Client: How does a small helical protein grip a surface where greasy and aromatic side chains lie among charged ones? It has to cover the former without stranding the latter away from water. My target is a co-chaperone DjlA N-terminal domain-containing protein from Bacteroidota, possibly just one domain of it.

Target sequence: MEISSNHLYQNLGKLFFAVAAADNVVRDEEFNALSNLIVSHWRDLDDVKDDFGTDASYQIEIVFEWLKEQFLDAETCFQQFVDFKSDHESLFNSKINRTIWRTVLTIADSFHGTNKDERAMLDKIKQILH

Starting minibinder, 89 residues: MSEKEREEREEMLSQYEFGLSKYKRVLSKLLKKVDSEKAKKEIEDLLFKLEEYKEEIEENPEEYIKNLDRVERVVLEFYKQLKKLEKAV

Co-folded model of the target and the binder:
Amino acid sequence: MEISSNHLYQNLGKLFFAVAAADNVVRDEEFNALSNLIVSHWRDLDDVKDDFGTDASYQIEIVFEWLKEQFLDAETCFQQFVDFKSDHESLFNSKINRTIWRTVLTIADSFHGTNKDERAMLDKIKQILH
Amino acid sequence: MSEKEREEREEMLSQYEFGLSKYKRVLSKLLKKVDSEKAKKEIEDLLFKLEEYKEEIEENPEEYIKNLDRVERVVLEFYKQLKKLEKAV
């Protein structure tokens, strides 16, 4: 199975959606602001020259927004990410892992107060990234 | 594959099929709004491909249940094309 950088970034969109959706969510307007904030962490990894964004930030953004329109729940999206990382560990170098963790913390800071499901998911992510 | 895992995969496939039906409705509405012949052809082509893919899943669901990650990628591509067309209108 051949894996592109797009697959990595699309699966990151799943992870970030799972964290955002873990605690019963945020109206559409607040969701768009969150999406932009998530993407800002990944803009420096963009290295693509086409008009519609085949870069890291665009792939994360389009999947994050797409998942809001699907019927998949946060736990399913999280498990899909976990399975992907387990199958493709070599894609997750220290720079990627640090950026992932900073993005996850940004999502968590966007909510007023911490809930049990979000904290449990953050703990799992911390273990997976180490 | 366990019976529980199969039921979960069947549900996920059904959710993707529902998404494709939603995209068909959005594209059909967009087709009625568009004046450009080029845009009409692009929308009609996408509708044809989308309907053909729905038929492929319906005719052979076992194969698509086994390959849900591929189904997801195809559905995401339809979504990307739909969003591109919405911006062009």

Consultant: Every structure and outcome here is a computed prediction, with no experimental measurement behind it. Each variant builds on the best design so far, and only improvements carry forward. Replacements are always in the binder, and the partners they touch belong to the target.

Client: Take Y16D with F18Y. In helix 1, Y16 lies against target W66 and F18 against target F71.

Consultant: The pair is predicted to be very damaging, and no reliable complex emerges. Aspartate is a poor substitute for a ring beside tryptophan, so I suspect Y16D, though it is not tested alone.

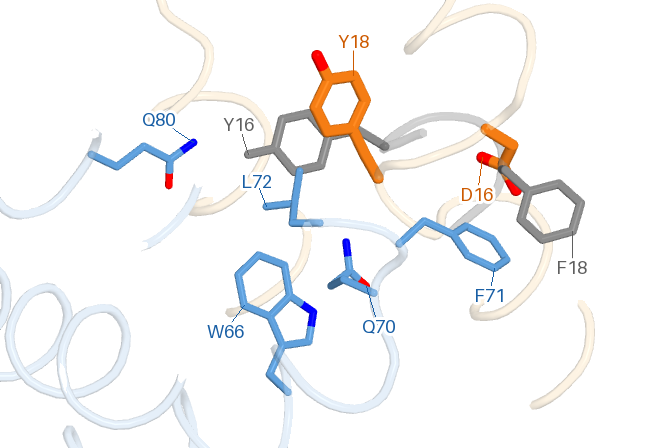
Y16D and F18Y laid onto the earlier pose near target W66 and F71, with old side chains gray, new ones orange and target residues blue. Dashes in these pictures mark polar contacts in a single prediction; the text counts only contacts that most of the models share.

Client: What about E17L, E56I and K84L? Only K84, in helix 4, has a steady partner, target F52.

Consultant: Predicted binding is essentially unchanged, so the starting design stays. None of the new side chains settles on the target, suggesting that the lysine's contact contributes little here.

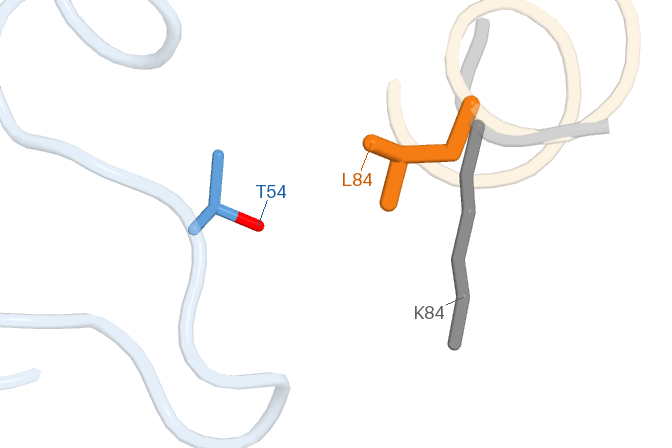
K84L near target T54, with the old binder laid onto the new pose.

Client: Consider Q15E, F18H, E72L and L76F. Q15 grazes target F71 and F18 rests on it. In helix 4, E72 pairs with K14 and touches W66, while L76 nestles among Q10, V63 and W66.

Consultant: These are expected to hurt badly. The binder has no dependable placement, perhaps because a salt bridge disappears while a bulky ring crowds the leucine's space.

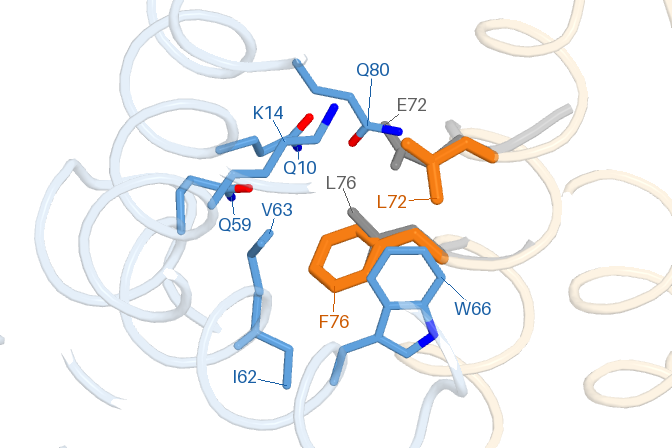
E72L and L76F laid onto the earlier pose near target K14, V63 and W66.

Client: And F18K, E72D and Y79I? We know the first two positions, and Y79 covers target I62 and W66.

Consultant: The calculation strongly disfavors them, leaving the docking uncertain. Two aromatic rings go and the acid shortens, any of which could loosen the fit.

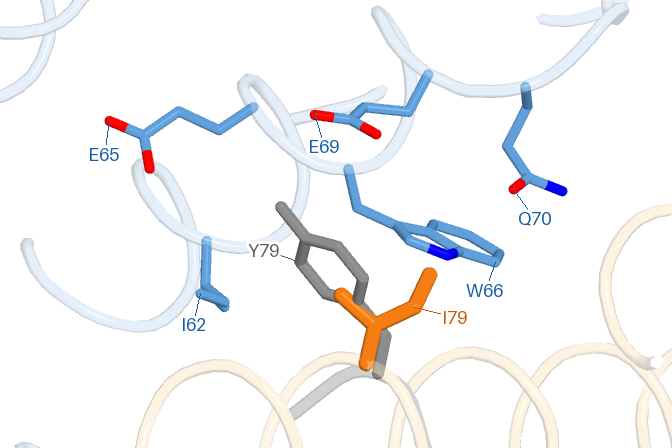
Y79I laid onto the earlier pose near target I62 and W66.

Client: Suppose F18Y, at the F71 contact, comes with Y23A, where the helix 1 tyrosine hydrogen-bonds to target W66.

Consultant: This is predicted to be tolerated, with no gain to keep. The binder sits differently: Y18 meets target E65, W66 and E69, while A23 has no lasting partner. The new tyrosine may compensate for the lost one, which adds to my suspicion of Y16D earlier.

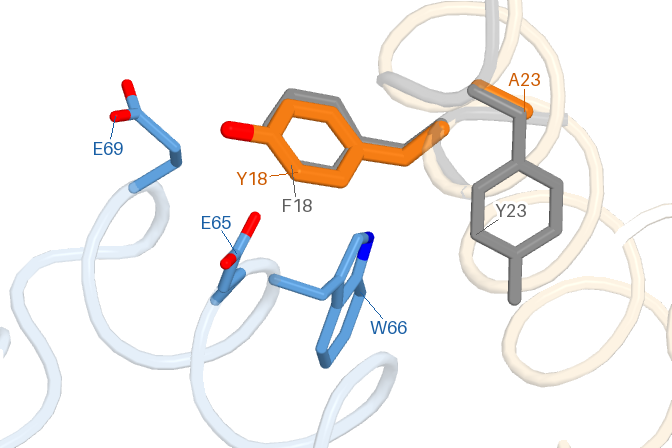
F18Y and Y23A near target E65, W66 and E69, with the old binder laid onto the new pose.

Client: How do E72I, K80L and K84A fare? E72 has its K14 salt bridge, K80 hydrogen-bonds to target Q59 and leans on I62, and K84 touches F52.

Consultant: Predicted binding is sharply reduced, with no trustworthy arrangement. Since K84 can be replaced without apparent cost, the polar links lost at 72 and 80 are likelier causes.

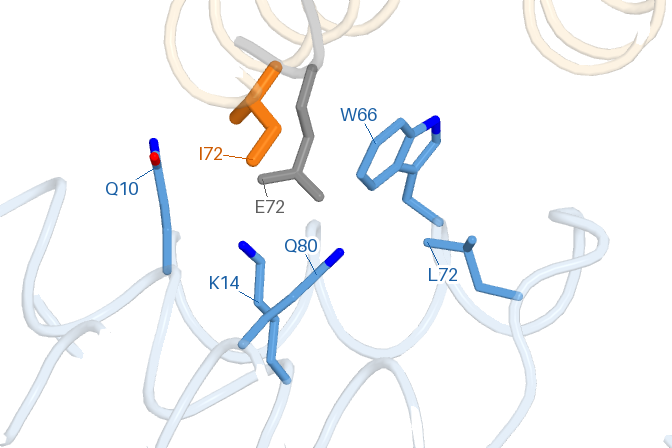
E72I laid onto the earlier pose near target K14 and W66.

Client: What of Y16T and K84W, at the contacts with target W66 and F52?

Consultant: They are predicted to weaken binding greatly, and the complex is unresolved. Threonine, like aspartate, probably covers too little of W66, although the bulky new tryptophan could also interfere.

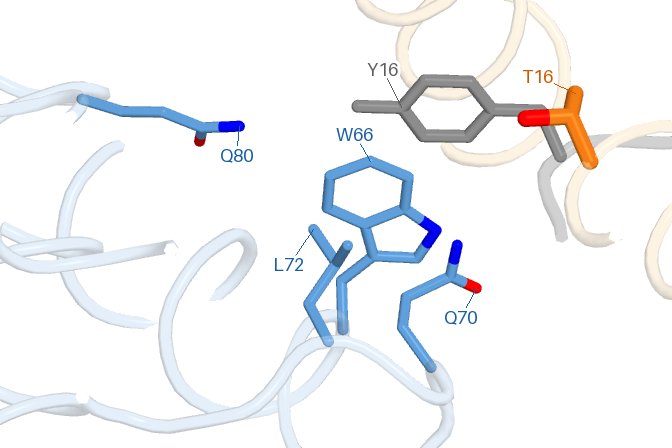
Y16T laid onto the earlier pose near target W66 and Q70.

Client: Take F18P, V75I, L76F and K80P. F18 meets target F71, V75 and L76 both touch W66, and K80 reaches Q59 and I62.

Consultant: The set is expected to hurt severely, and no convincing complex forms. Proline lacks the backbone amide hydrogen a helix needs, so both contact helices may be distorted.

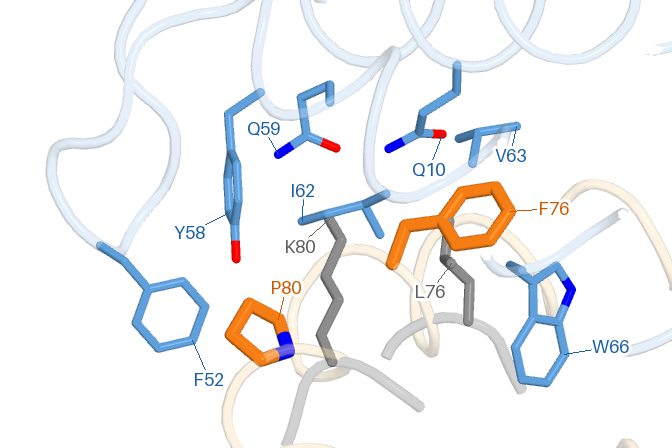
L76F and K80P near target Q59, I62, V63 and W66.

Client: What about Y16F, E77Q, K80I and K87R? Y16 touches target W66 and K80 meets Q59 and I62, while E77 and K87, in helix 4, have no steady partners.

Consultant: This is predicted to be advantageous and becomes the best design so far. The binder shifts, with F16 still on W66. Q77 hydrogen-bonds to target Q10, I80 rests against Q10, and R87 pairs with D55 and lies on Y58.

Binder E72 trades its K14 salt bridge for contact with target L72 and a hydrogen bond to Q80, and binder K84 reaches T54. Helix 4 seems more fully engaged, but no single replacement can claim the credit.

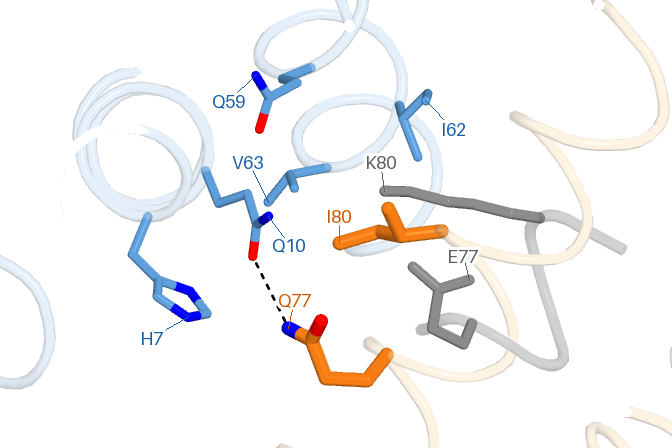
K80I and E77Q near target Q10, Q59 and I62.

Client: Now M12Y, E72V, V75I and I80L. M12, in helix 1, touches target F71. E72 meets W66, L72 and Q80, V75 touches W66, and I80 touches Q10.

Consultant: The calculation disfavors this variant. Y12 reaches target L72 and L80 adds I62, but V72 keeps only W66, which I75 merely brushes. Binder K83 and K84 also come away from I62 and T54. Extra grease apparently cannot repay those losses, including the hydrogen bond to Q80.

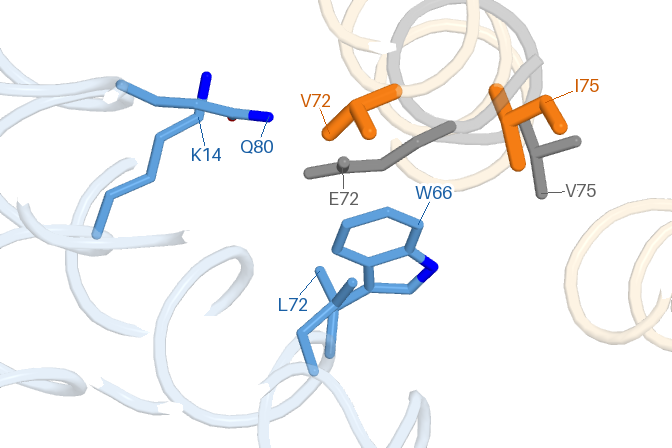
E72V and V75I near target W66, L72 and Q80.

Client: And M12Y with Y23W, where M12 touches target F71 and Y23 hydrogen-bonds to W66?

Consultant: Predicted binding is greatly reduced, without a credible docking. M12Y still allowed a complex in the previous variant, so I suspect the tryptophan is too large for position 23.

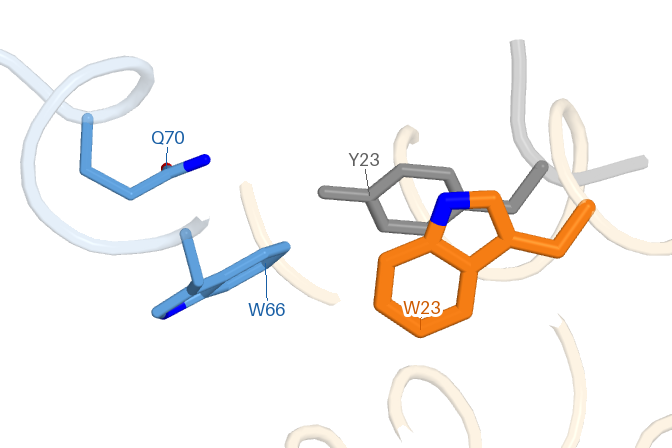
Y23W near target W66 and Q70.

Client: Consider E42H and K84Q. E42, in helix 2, has no steady partner, and K84 lies against target T54 and hydrogen-bonds to it.

Consultant: They are predicted to strengthen binding greatly, and both carry forward. H42 meets target F52, and Q84 lies against D50 and F52. Binder A88 joins them on F52, I80 gains I62, and R87 gains T54. Removing a glutamate near this acidic loop, and surrounding its phenylalanine with largely neutral groups, plausibly explains the gain.

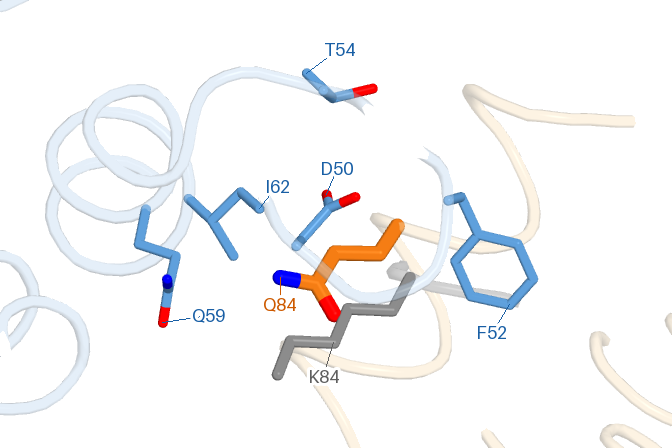
K84Q near target D50, F52 and T54.

Client: What about H42L and L76V? H42 touches target F52, and L76 spans V63 and W66.

Consultant: The pair is predicted to be highly damaging. L42 still touches F52, but V76 keeps only W66. Valine probably falls short of V63, though losing the histidine ring may matter too.

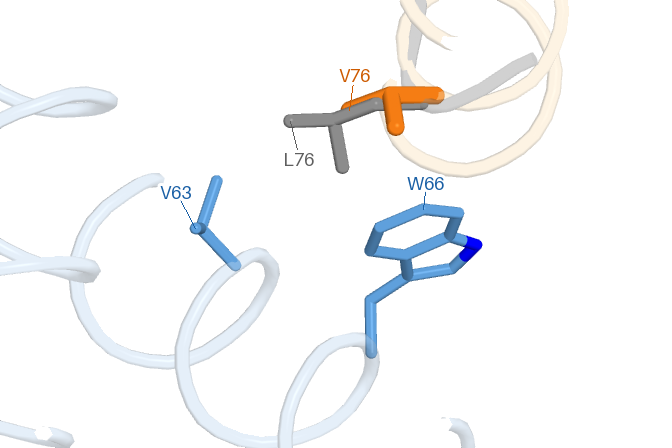
L76V near target V63 and W66.

Client: Suppose we make Y23I and Q77N, at the hydrogen bonds to target W66 and Q10.

Consultant: That is expected to hurt considerably. Neither new residue holds a partner. Binder F16 also loses W66, E72 loses Q80, and L76 loses V63. Isoleucine cannot hydrogen-bond through its side chain and asparagine has less reach, so the whole interface may slip.

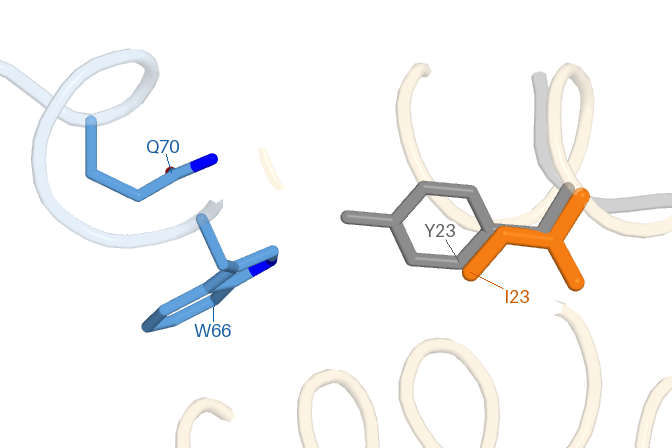
Y23I near target W66 and Q70.

Client: And Y23V, L76Y, Q77S and Q84K? The old residues meet target W66, then V63 and W66, then Q10, then D50 and F52.

Consultant: The calculation heavily disfavors them and gives no reliable placement. Both hydrogen-bonding residues shrink, position 76 swells and the earlier lysine returns, so the blame cannot be separated.

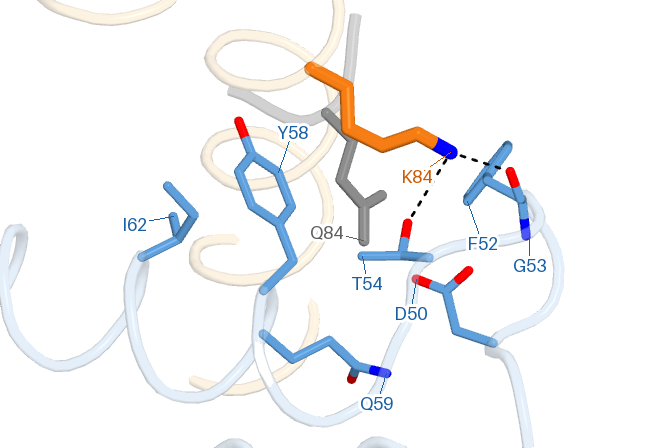
Q84K near target D50, F52 and T54.

Client: Take M12A, K66E, Q84L and A88L. M12 touches target F71, binder K66 in helix 3 has no steady partner, Q84 meets D50 and F52, and A88 meets F52.

Consultant: Predicted binding is reduced. A12 loses contact, E66 makes none, and L84 turns to target I62. L88 stays on F52, and binder K38 gains a hydrogen bond to the backbone of D51. Giving up the methionine and glutamine contacts probably outweighs that gain.

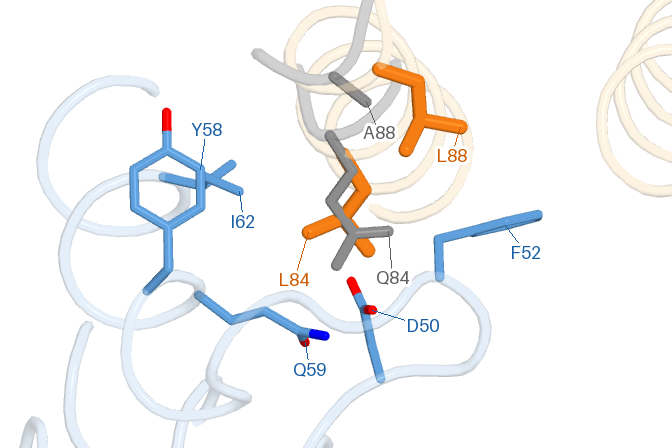
Q84L and A88L near target D50, F52 and I62.

Client: What of Q15R, R73E and A88L? Q15 now rests on target F71, R73 in helix 4 has no steady partner, and A88 touches F52.

Consultant: These are expected to help, giving a new best design so far. R15 only skims target Q70, but E73 forms a salt bridge with K14, L88 lies on F52, and binder V75 settles against W66. Putting an acid in place of a positive charge near that lysine is a plausible reason, though the larger leucine may contribute.

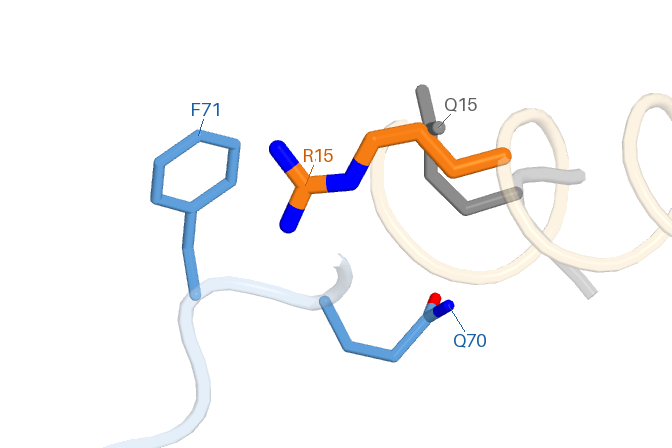
Q15R near target Q70 and F71.

Client: And Y23F, K38A and E72K? Y23 hydrogen-bonds to target W66, K38 in helix 2 to the D51 backbone, and E72 to Q80 while touching W66 and L72.

Consultant: They are predicted to weaken binding markedly. F23 touches W66 without the hydrogen bond, A38 loses contact, and K72 only grazes target L72 and Q80. Binder F16 and L76 lose W66 and V63, respectively. The polar links may be what holds the nonpolar contacts in register.

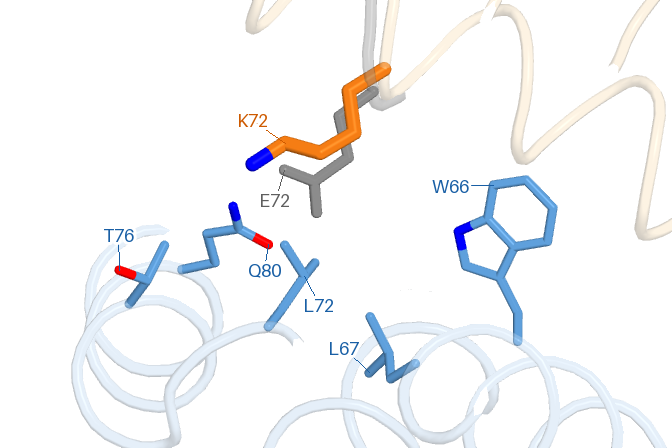
E72K near target W66, L72 and Q80.

Client: Which design comes out best overall?

Consultant: The one carrying Q15R, Y16F, E42H, R73E, E77Q, K80I, K84Q, K87R and A88L. Its predicted binding is far better than the start's, and its interface is modelled with confidence.

Final sequence: MSEKEREEREEMLSRFEFGLSKYKRVLSKLLKKVDSEKAKKHIEDLLFKLEEYKEEIEENPEEYIKNLDRVEEVVLQFYIQLKQLERLV

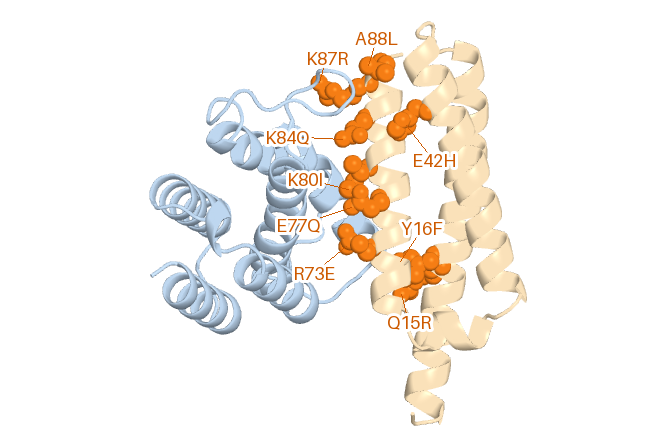
The whole final complex, with the target pale blue, the binder pale orange and side chains that differ from the start as orange spheres.

Client: So what does this target want from a binder?

Consultant: The predictions favor covering two aromatic patches. Around target W66, I62 and V63, they favor binder rings at 16 and 79, valine at 75, leucine at 76 and isoleucine at 80. Around target F52, they favor histidine at 42, glutamine at 84 and leucines at 85 and 88, with R87 lying along target T54 and Y58.

They also favor polar partners of suitable reach: binder Y23 for W66, E72 for Q80, E73 for K14, Q77 for Q10 and K38 for the D51 backbone. Y23 is dispensable only in a differently seated variant carrying F18Y.

Replacements always come in groups, so individual preferences remain inferences. Still, the predictions argue against helix prolines, small polar residues at 16, larger or smaller residues at 76, and replacing the glutamate at 72.